Interviewer: The target is a SpoIIAA-like protein from Bauldia.

Target sequence: MITEIRNLPGRVLGFSLEGTVAAEDYREVLIPTTEAALKEGHKLRLLIVAGPDFKGYAPGAMWDDTAFGFRHFFDFERVAFVCDNEAYTAAVRTVGLLMPAMVRVFAVKDTDEATAWLAE

Starting minibinder: HKSKKEQIKEEIELLKLKIKIIEALFLQIEFNYKEAIKTSGGAEAEKENAEFPEIMQLAINLKEGFKVQLAEAQAQ

This is the structural model for those sequences.
Amino acid sequence: MITEIRNLPGRVLGFSLEGTVAAEDYREVLIPTTEAALKEGHKLRLLIVAGPDFKGYAPGAMWDDTAFGFRHFFDFERVAFVCDNEAYTAAVRTVGLLMPAMVRVFAVKDTDEATAWLAE
Amino acid sequence: HKSKKEQIKEEIELLKLKIKIIEALFLQIEFNYKEAIKTSGGAEAEKENAEFPEIMQLAINLKEGFKVQLAEAQAQ
């Protein structure tokens, strides 16, 4: 499940990954919300929180994640990934090297620090 | 405080690394696509079949962009 995080600073768009993330979560939540925010005519700052309730991706859902990342590759200027899982954080750090955005990884305990960095 | 020559050398090494990473990602993109096809049916499978060549082309274009930047940095 993907839920939008509310009450973030103006350019910050946030999502929480909870339980099993499915392909429908991208089509119904992530893509429509991101596309609506882009109509305001500026690059976005993205917060992704994968907390202790995040269990992984449903079969095939990683394709939707991949397609989203490539289609919006230039639409972000800052990306914060909040997660304690070492494999996911290593993957995000590696892919982040390819992005024109500044990409940072934060521990779950540092979620407020991630939000502050995005609001800078 | 880095010299211009040292900054260019570091840029070259970073671009070489980015090219290696995107080459590895081609395999991951294909794997993610195949997993999606295994779980899809009907209209969803047709959509994912159409998107794979497009996503691969975006990834190829990203790699070619890094190659152009690398060639430019090496000519300095």
């Amino acid at each position: 499940m993907i839920t939008e995080i509310r009450n973030l600073p103006g350019r910050v768009l946030g999502f929480s990954l909870e339980g099993t993330v499915a392909a429908e979560d991208y089509r119904e939540v992530l893509i429509p919300t991101t596309e609506a925010a882009l109509k305001e005519g500026h690059k976005l700052r993205l917060l992704i929180v994968a907390g202790p309730d995040f269990k992984g991706y449903a079969p095939g859902a990683m394709w939707d994640d991949t397609a989203f990342g490539f289609r919006h590759f230039f639409d972000f200027e800052r990306v914060a990934f909040v997660c304690d899982n070492e494999a996911y954080t290593a993957a995000v750090r590696t892919v982040g090297l390819l992005m024109p955005a500044m990409v940072r990884v934060f521990a779950v305990k540092d979620t407020d620090e991630a939000t502050a960095w995005l609001a800078e | 405080h880095k010299s211009k020559k040292e900054q260019i050398k570091e840029e070259i090494e970073l671009l070489k690394l980015k090219i290696k990473i995107i080459e590895a990602l081609f395999l991951q993109i294909e794997f993610n696509y195949k997993e999606a096809i295994k779980t899809s049916g009907g209209a969803e499978a047709e959509k994912e079949n159409a998107e794979f060549p497009e996503i691969m082309q975006l990834a190829i274009n990203l790699k070619e962009g890094f190659k152009v930047q690398l060639a430019e940095a090496q000519a300095q």

Designer: All effects on binding described here come from predicted structures, not from experiments.

Interviewer: With the starting design as the template, what does E51→Y do in the binder's second helix?

Designer: It scores far below the template. The glutamate only grazes target W63 and R71, and with tyrosine the binder cannot be placed reliably. The ring may be too bulky, but such faint contacts don't settle the cause.

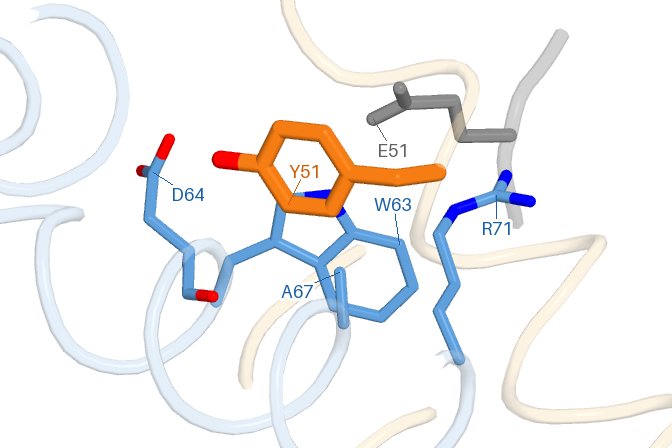
E51→Y overlaid on the template's pose, with the old side chain gray, the new one orange, and target W63, D64, A67 and R71 blue. The close-ups each come from a single predicted structure, whose polar contacts are dashed; only those that persist from model to model count as bonds in the text.

Interviewer: What about I55→L, in the same helix?

Designer: It underperforms badly in silico. Isoleucine nestles among target W63, A67, F70 and R71, while leucine yields no dependable complex. Both are hydrophobic and equal in size, so shape probably matters here.

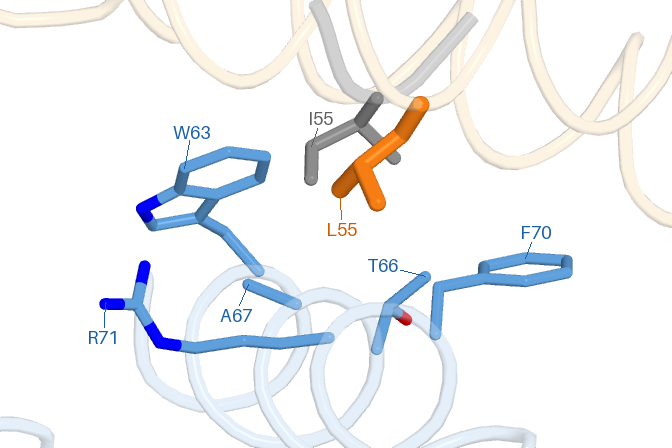
I55→L with target W63, T66, A67, F70 and R71.

Interviewer: And I55→F?

Designer: It is predicted to bind far more weakly, and its placement is uncertain. An aromatic ring might seem suited to target W63 and F70, but the site apparently prefers isoleucine, which branches close to the backbone.

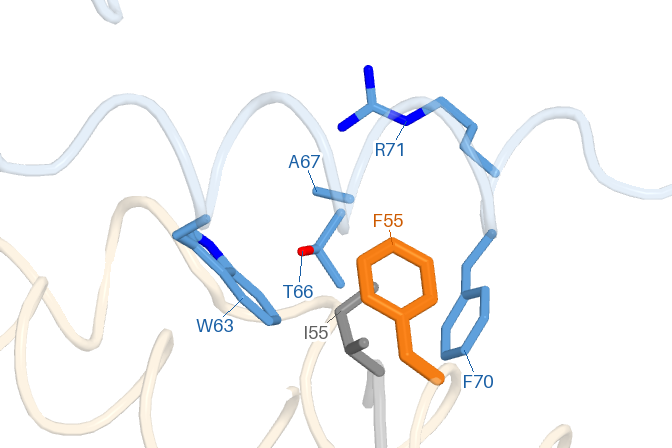
I55→F among target W63, T66, A67, F70 and R71.

Interviewer: How does K18→L fare in the first helix?

Designer: It is computed to be strongly unfavorable. Lysine lies against target L98, presumably through its hydrocarbon stem. Leucine gives no trustworthy pose, suggesting that hydrophobicity alone is not enough.

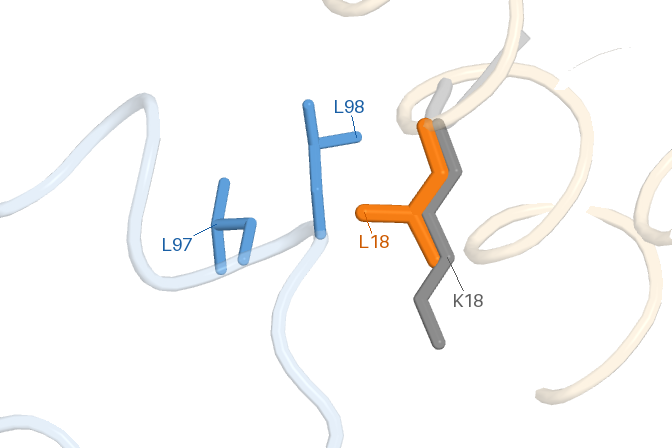
K18→L overlaid on the template's pose, beside target L97 and L98.

Interviewer: Next door, L17→P?

Designer: That variant scores far lower, with no clear binding mode. Leucine only brushes target L97, so the likelier cause is the backbone: proline lacks the amide hydrogen a helix needs and tends to kink it.

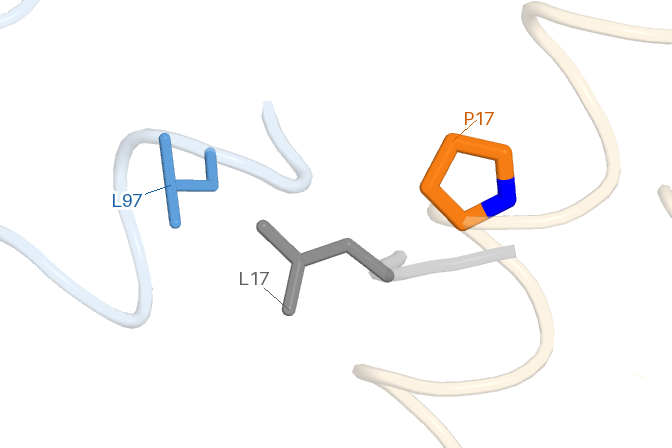
L17→P near target L97.

Interviewer: Farther along that helix, N32→A?

Designer: Predicted binding is much weaker. Asparagine rests against target M62 and W63 and hydrogen-bonds to T66. Alanine is shorter and its side chain cannot make that bond, which may be why no convincing complex emerges.

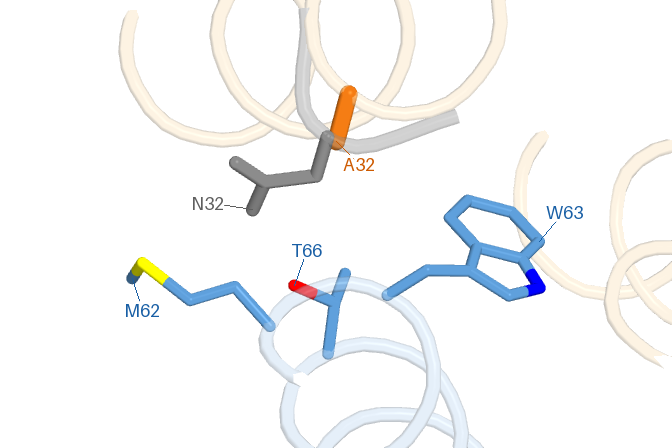
N32→A overlaid on the template's pose, with target M62, W63 and T66.

Interviewer: What happens with G65→M in the second helix?

Designer: It greatly outperforms the template in silico and takes its place. Neither residue touches the target steadily in this comparison, so direct contact doesn't explain it. Methionine favors helices much more than glycine does and may steady the binder. Elsewhere, binder E51 gains a hydrogen bond to target W63 and settles against both W63 and R71, while binder E44 loses its salt bridge to target R27.

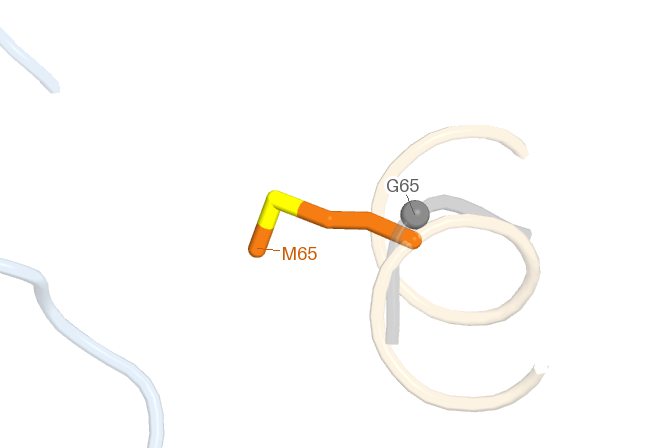
G65→M, with no target residue close enough to be drawn.

Interviewer: With M65 carried forward, what does E54→F do?

Designer: It scores far below the new template. This second-helix glutamate forms a salt bridge with target R71. Phenylalanine has no charge to offer, which may explain why the binder's position becomes uncertain.

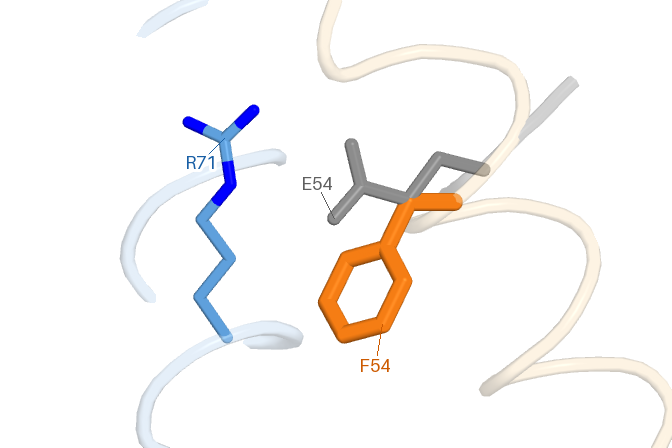
E54→F overlaid on the template's pose, beside target R71.

Interviewer: And K18→Q?

Designer: It underperforms severely in silico, without a reliable pose. Glutamine is polar, but shorter than lysine and neutral, so either the reach toward target L98 or the charge could be what is missing.

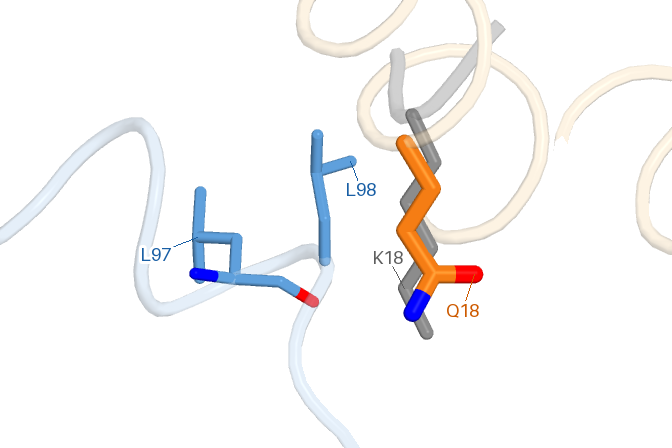
K18→Q overlaid on the template's pose, near target L97 and L98.

Interviewer: How about E48→L, in the second helix?

Designer: It is predicted to bind more tightly and becomes the template. Glutamate leans on target W63 but sits near the target's negatively charged D64. Leucine keeps the tryptophan contact and probably relieves that repulsion. The gain comes even though binder T39 loosens from target P59 and binder E51 packs less against target R71.

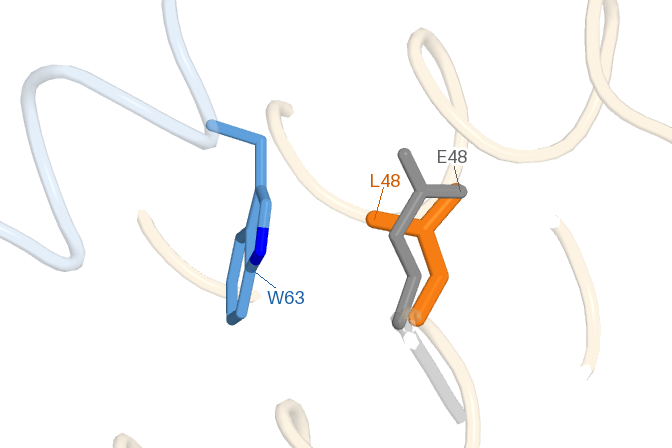
E48→L beside target W63.

Interviewer: On the template with L48 and M65, what about T39→E?

Designer: The change is computed to be highly unfavorable. This first-helix threonine now only skims target P59, yet glutamate leaves no credible pose. That slight contact doesn't account for so large a drop.

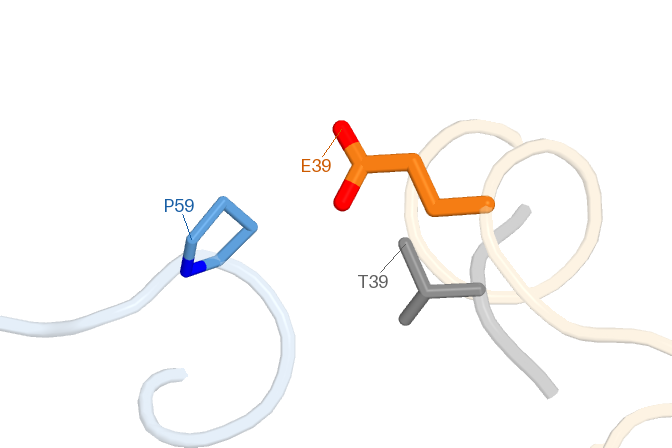
T39→E near target P59.

Interviewer: One turn earlier, E35→L?

Designer: It scores about level with the template, so E35 stays. Both side chains barely reach target G60. Swapping glutamate for leucine seems to matter little at the rim, with no evident repulsion to relieve.

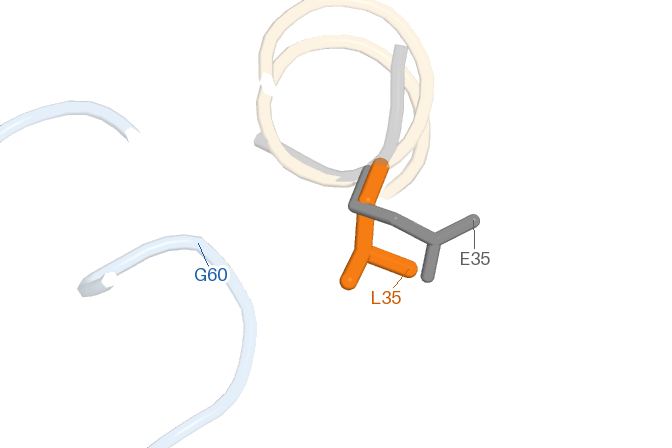
E35→L near target G60.

Interviewer: What does K18→T give?

Designer: Much weaker predicted binding, and no settled pose. Threonine is short and a poorer helix former than lysine, so it may both miss target L98 and unsettle the first helix.

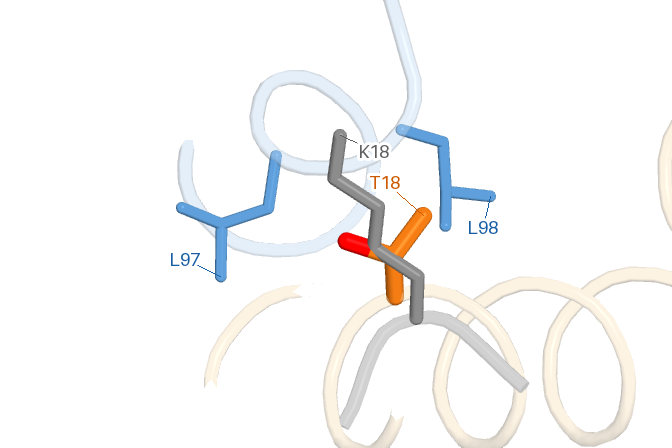
K18→T overlaid on the template's pose, with target L97 and L98.

Interviewer: And E54→R?

Designer: It scores far below the template. The salt bridge to target R71 disappears, and the new arginine, plausibly repelled, finds no steady partner. Binder I55 and L58 also lose contact with R71, and binder M65 loses a contact it makes with target F74 in the current template.

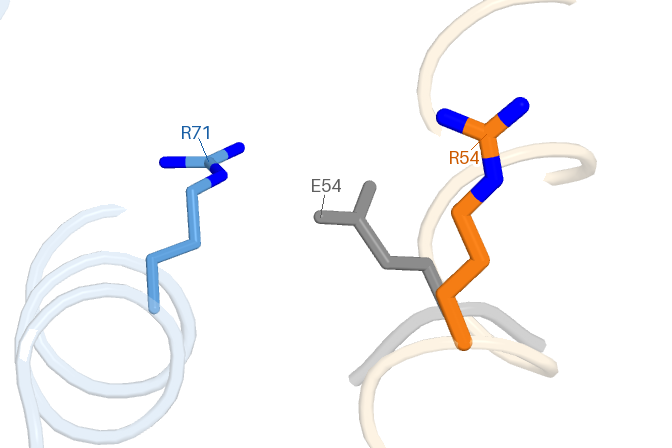
E54→R beside target R71.

Interviewer: How does E51→Y behave on this template?

Designer: Again it underperforms heavily in silico. By now the glutamate lies against target W63, hydrogen-bonds to it and forms a salt bridge with target R71. Tyrosine cannot supply that charge pairing, and it gives no dependable complex in either background.

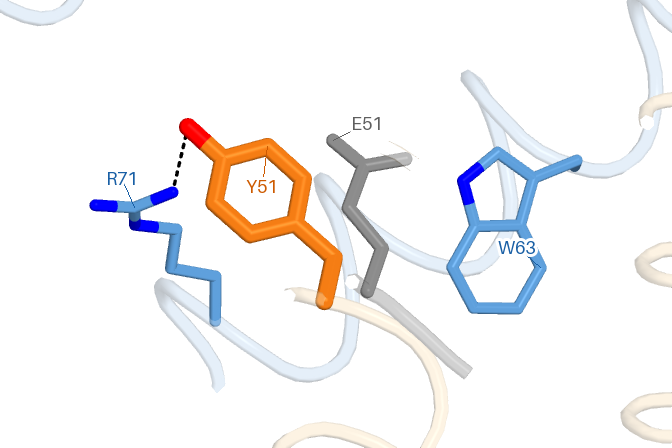
E51→Y with target W63 and R71.

Interviewer: What about E54→L?

Designer: It is computed to be very unfavorable. Leucine makes no lasting target contact, the salt bridge is gone, and binder L58 slips away from target R71. Aromatic, positive and aliphatic replacements all fall far short, which points to the negative charge as the important feature.

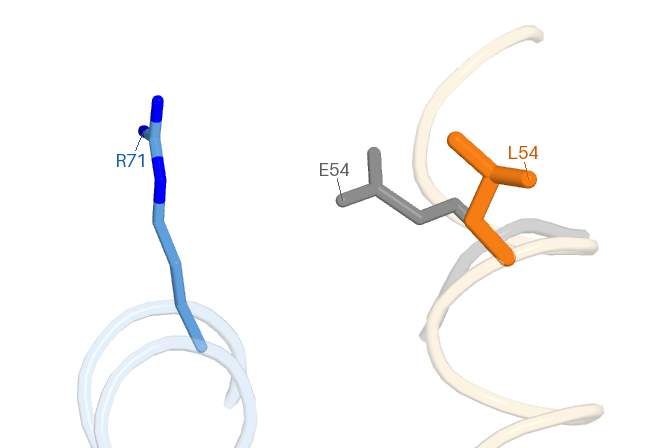
E54→L near target R71.

Interviewer: And K18→E?

Designer: It is predicted to bind much more weakly, with the binder's placement unresolved. Glutamate shortens the side chain that meets target L98 and reverses its charge. Like leucine, glutamine and threonine, it lacks both lysine's length and its positive charge, so these variants cannot tell us which matters.

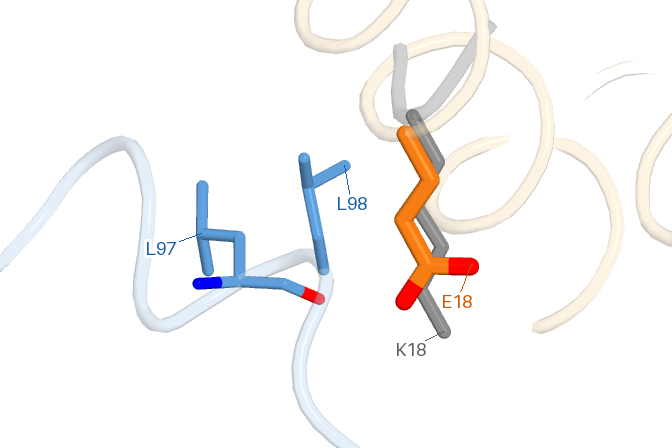
K18→E overlaid on the template's pose, beside target L97 and L98.

Interviewer: In the middle of the first helix, L25→W?

Designer: It scores below the template. Leucine lightly touches target F70, V95 and L98. Tryptophan presses more fully against F70 and V95, but binder I21 loses its contact with target L97. The large ring may gain its own contacts at a neighbor's expense.

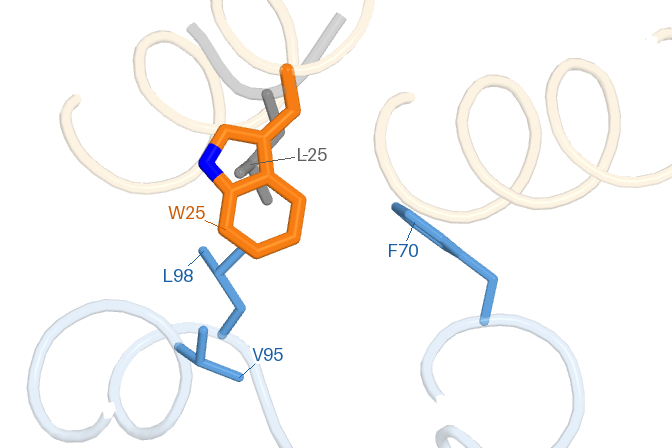
L25→W among target F70, V95 and L98.

Interviewer: Which design ranks highest overall?

Designer: The one carrying G65→M + E48→L, which scores far above the start and has a confidently predicted interface.

Its sequence: HKSKKEQIKEEIELLKLKIKIIEALFLQIEFNYKEAIKTSGGAEAEKLNAEFPEIMQLAINLKEMFKVQLAEAQAQ

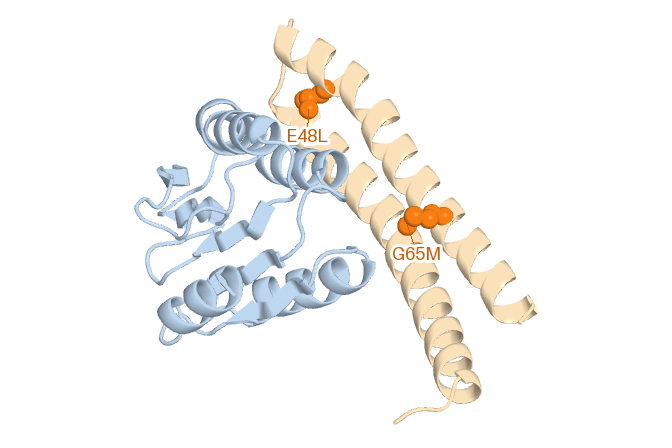
The whole final complex, with the target pale blue, the binder pale orange, and the changed side chains L48 and M65 as orange spheres.

Interviewer: So what does this target want from a binder?

Designer: The predictions favor two helices covering its hydrophobic surface with closely fitting side chains. Target W63 is surrounded by binder I29, Y33, A36, L48 and F52, and target F70 by binder I22, I29, L58, A59 and L62. Binder I55 spans both, with isoleucine strongly preferred over leucine or phenylalanine. Binder K18, I21 and F66 cover target L98, while binder L62 and M65 reach target F74.

Around that core, they favor glutamates at binder positions 51 and 54 to pair with target R71, asparagine at 32 to hydrogen-bond with target T66, and lysine at 18. Position 48 does better with leucine than with an acid near target D64, and position 65 with helix-friendly methionine than with glycine. They disfavor proline at 17, tryptophan at 25 and glutamate at 39, as well as trading the polar anchors for hydrophobic side chains.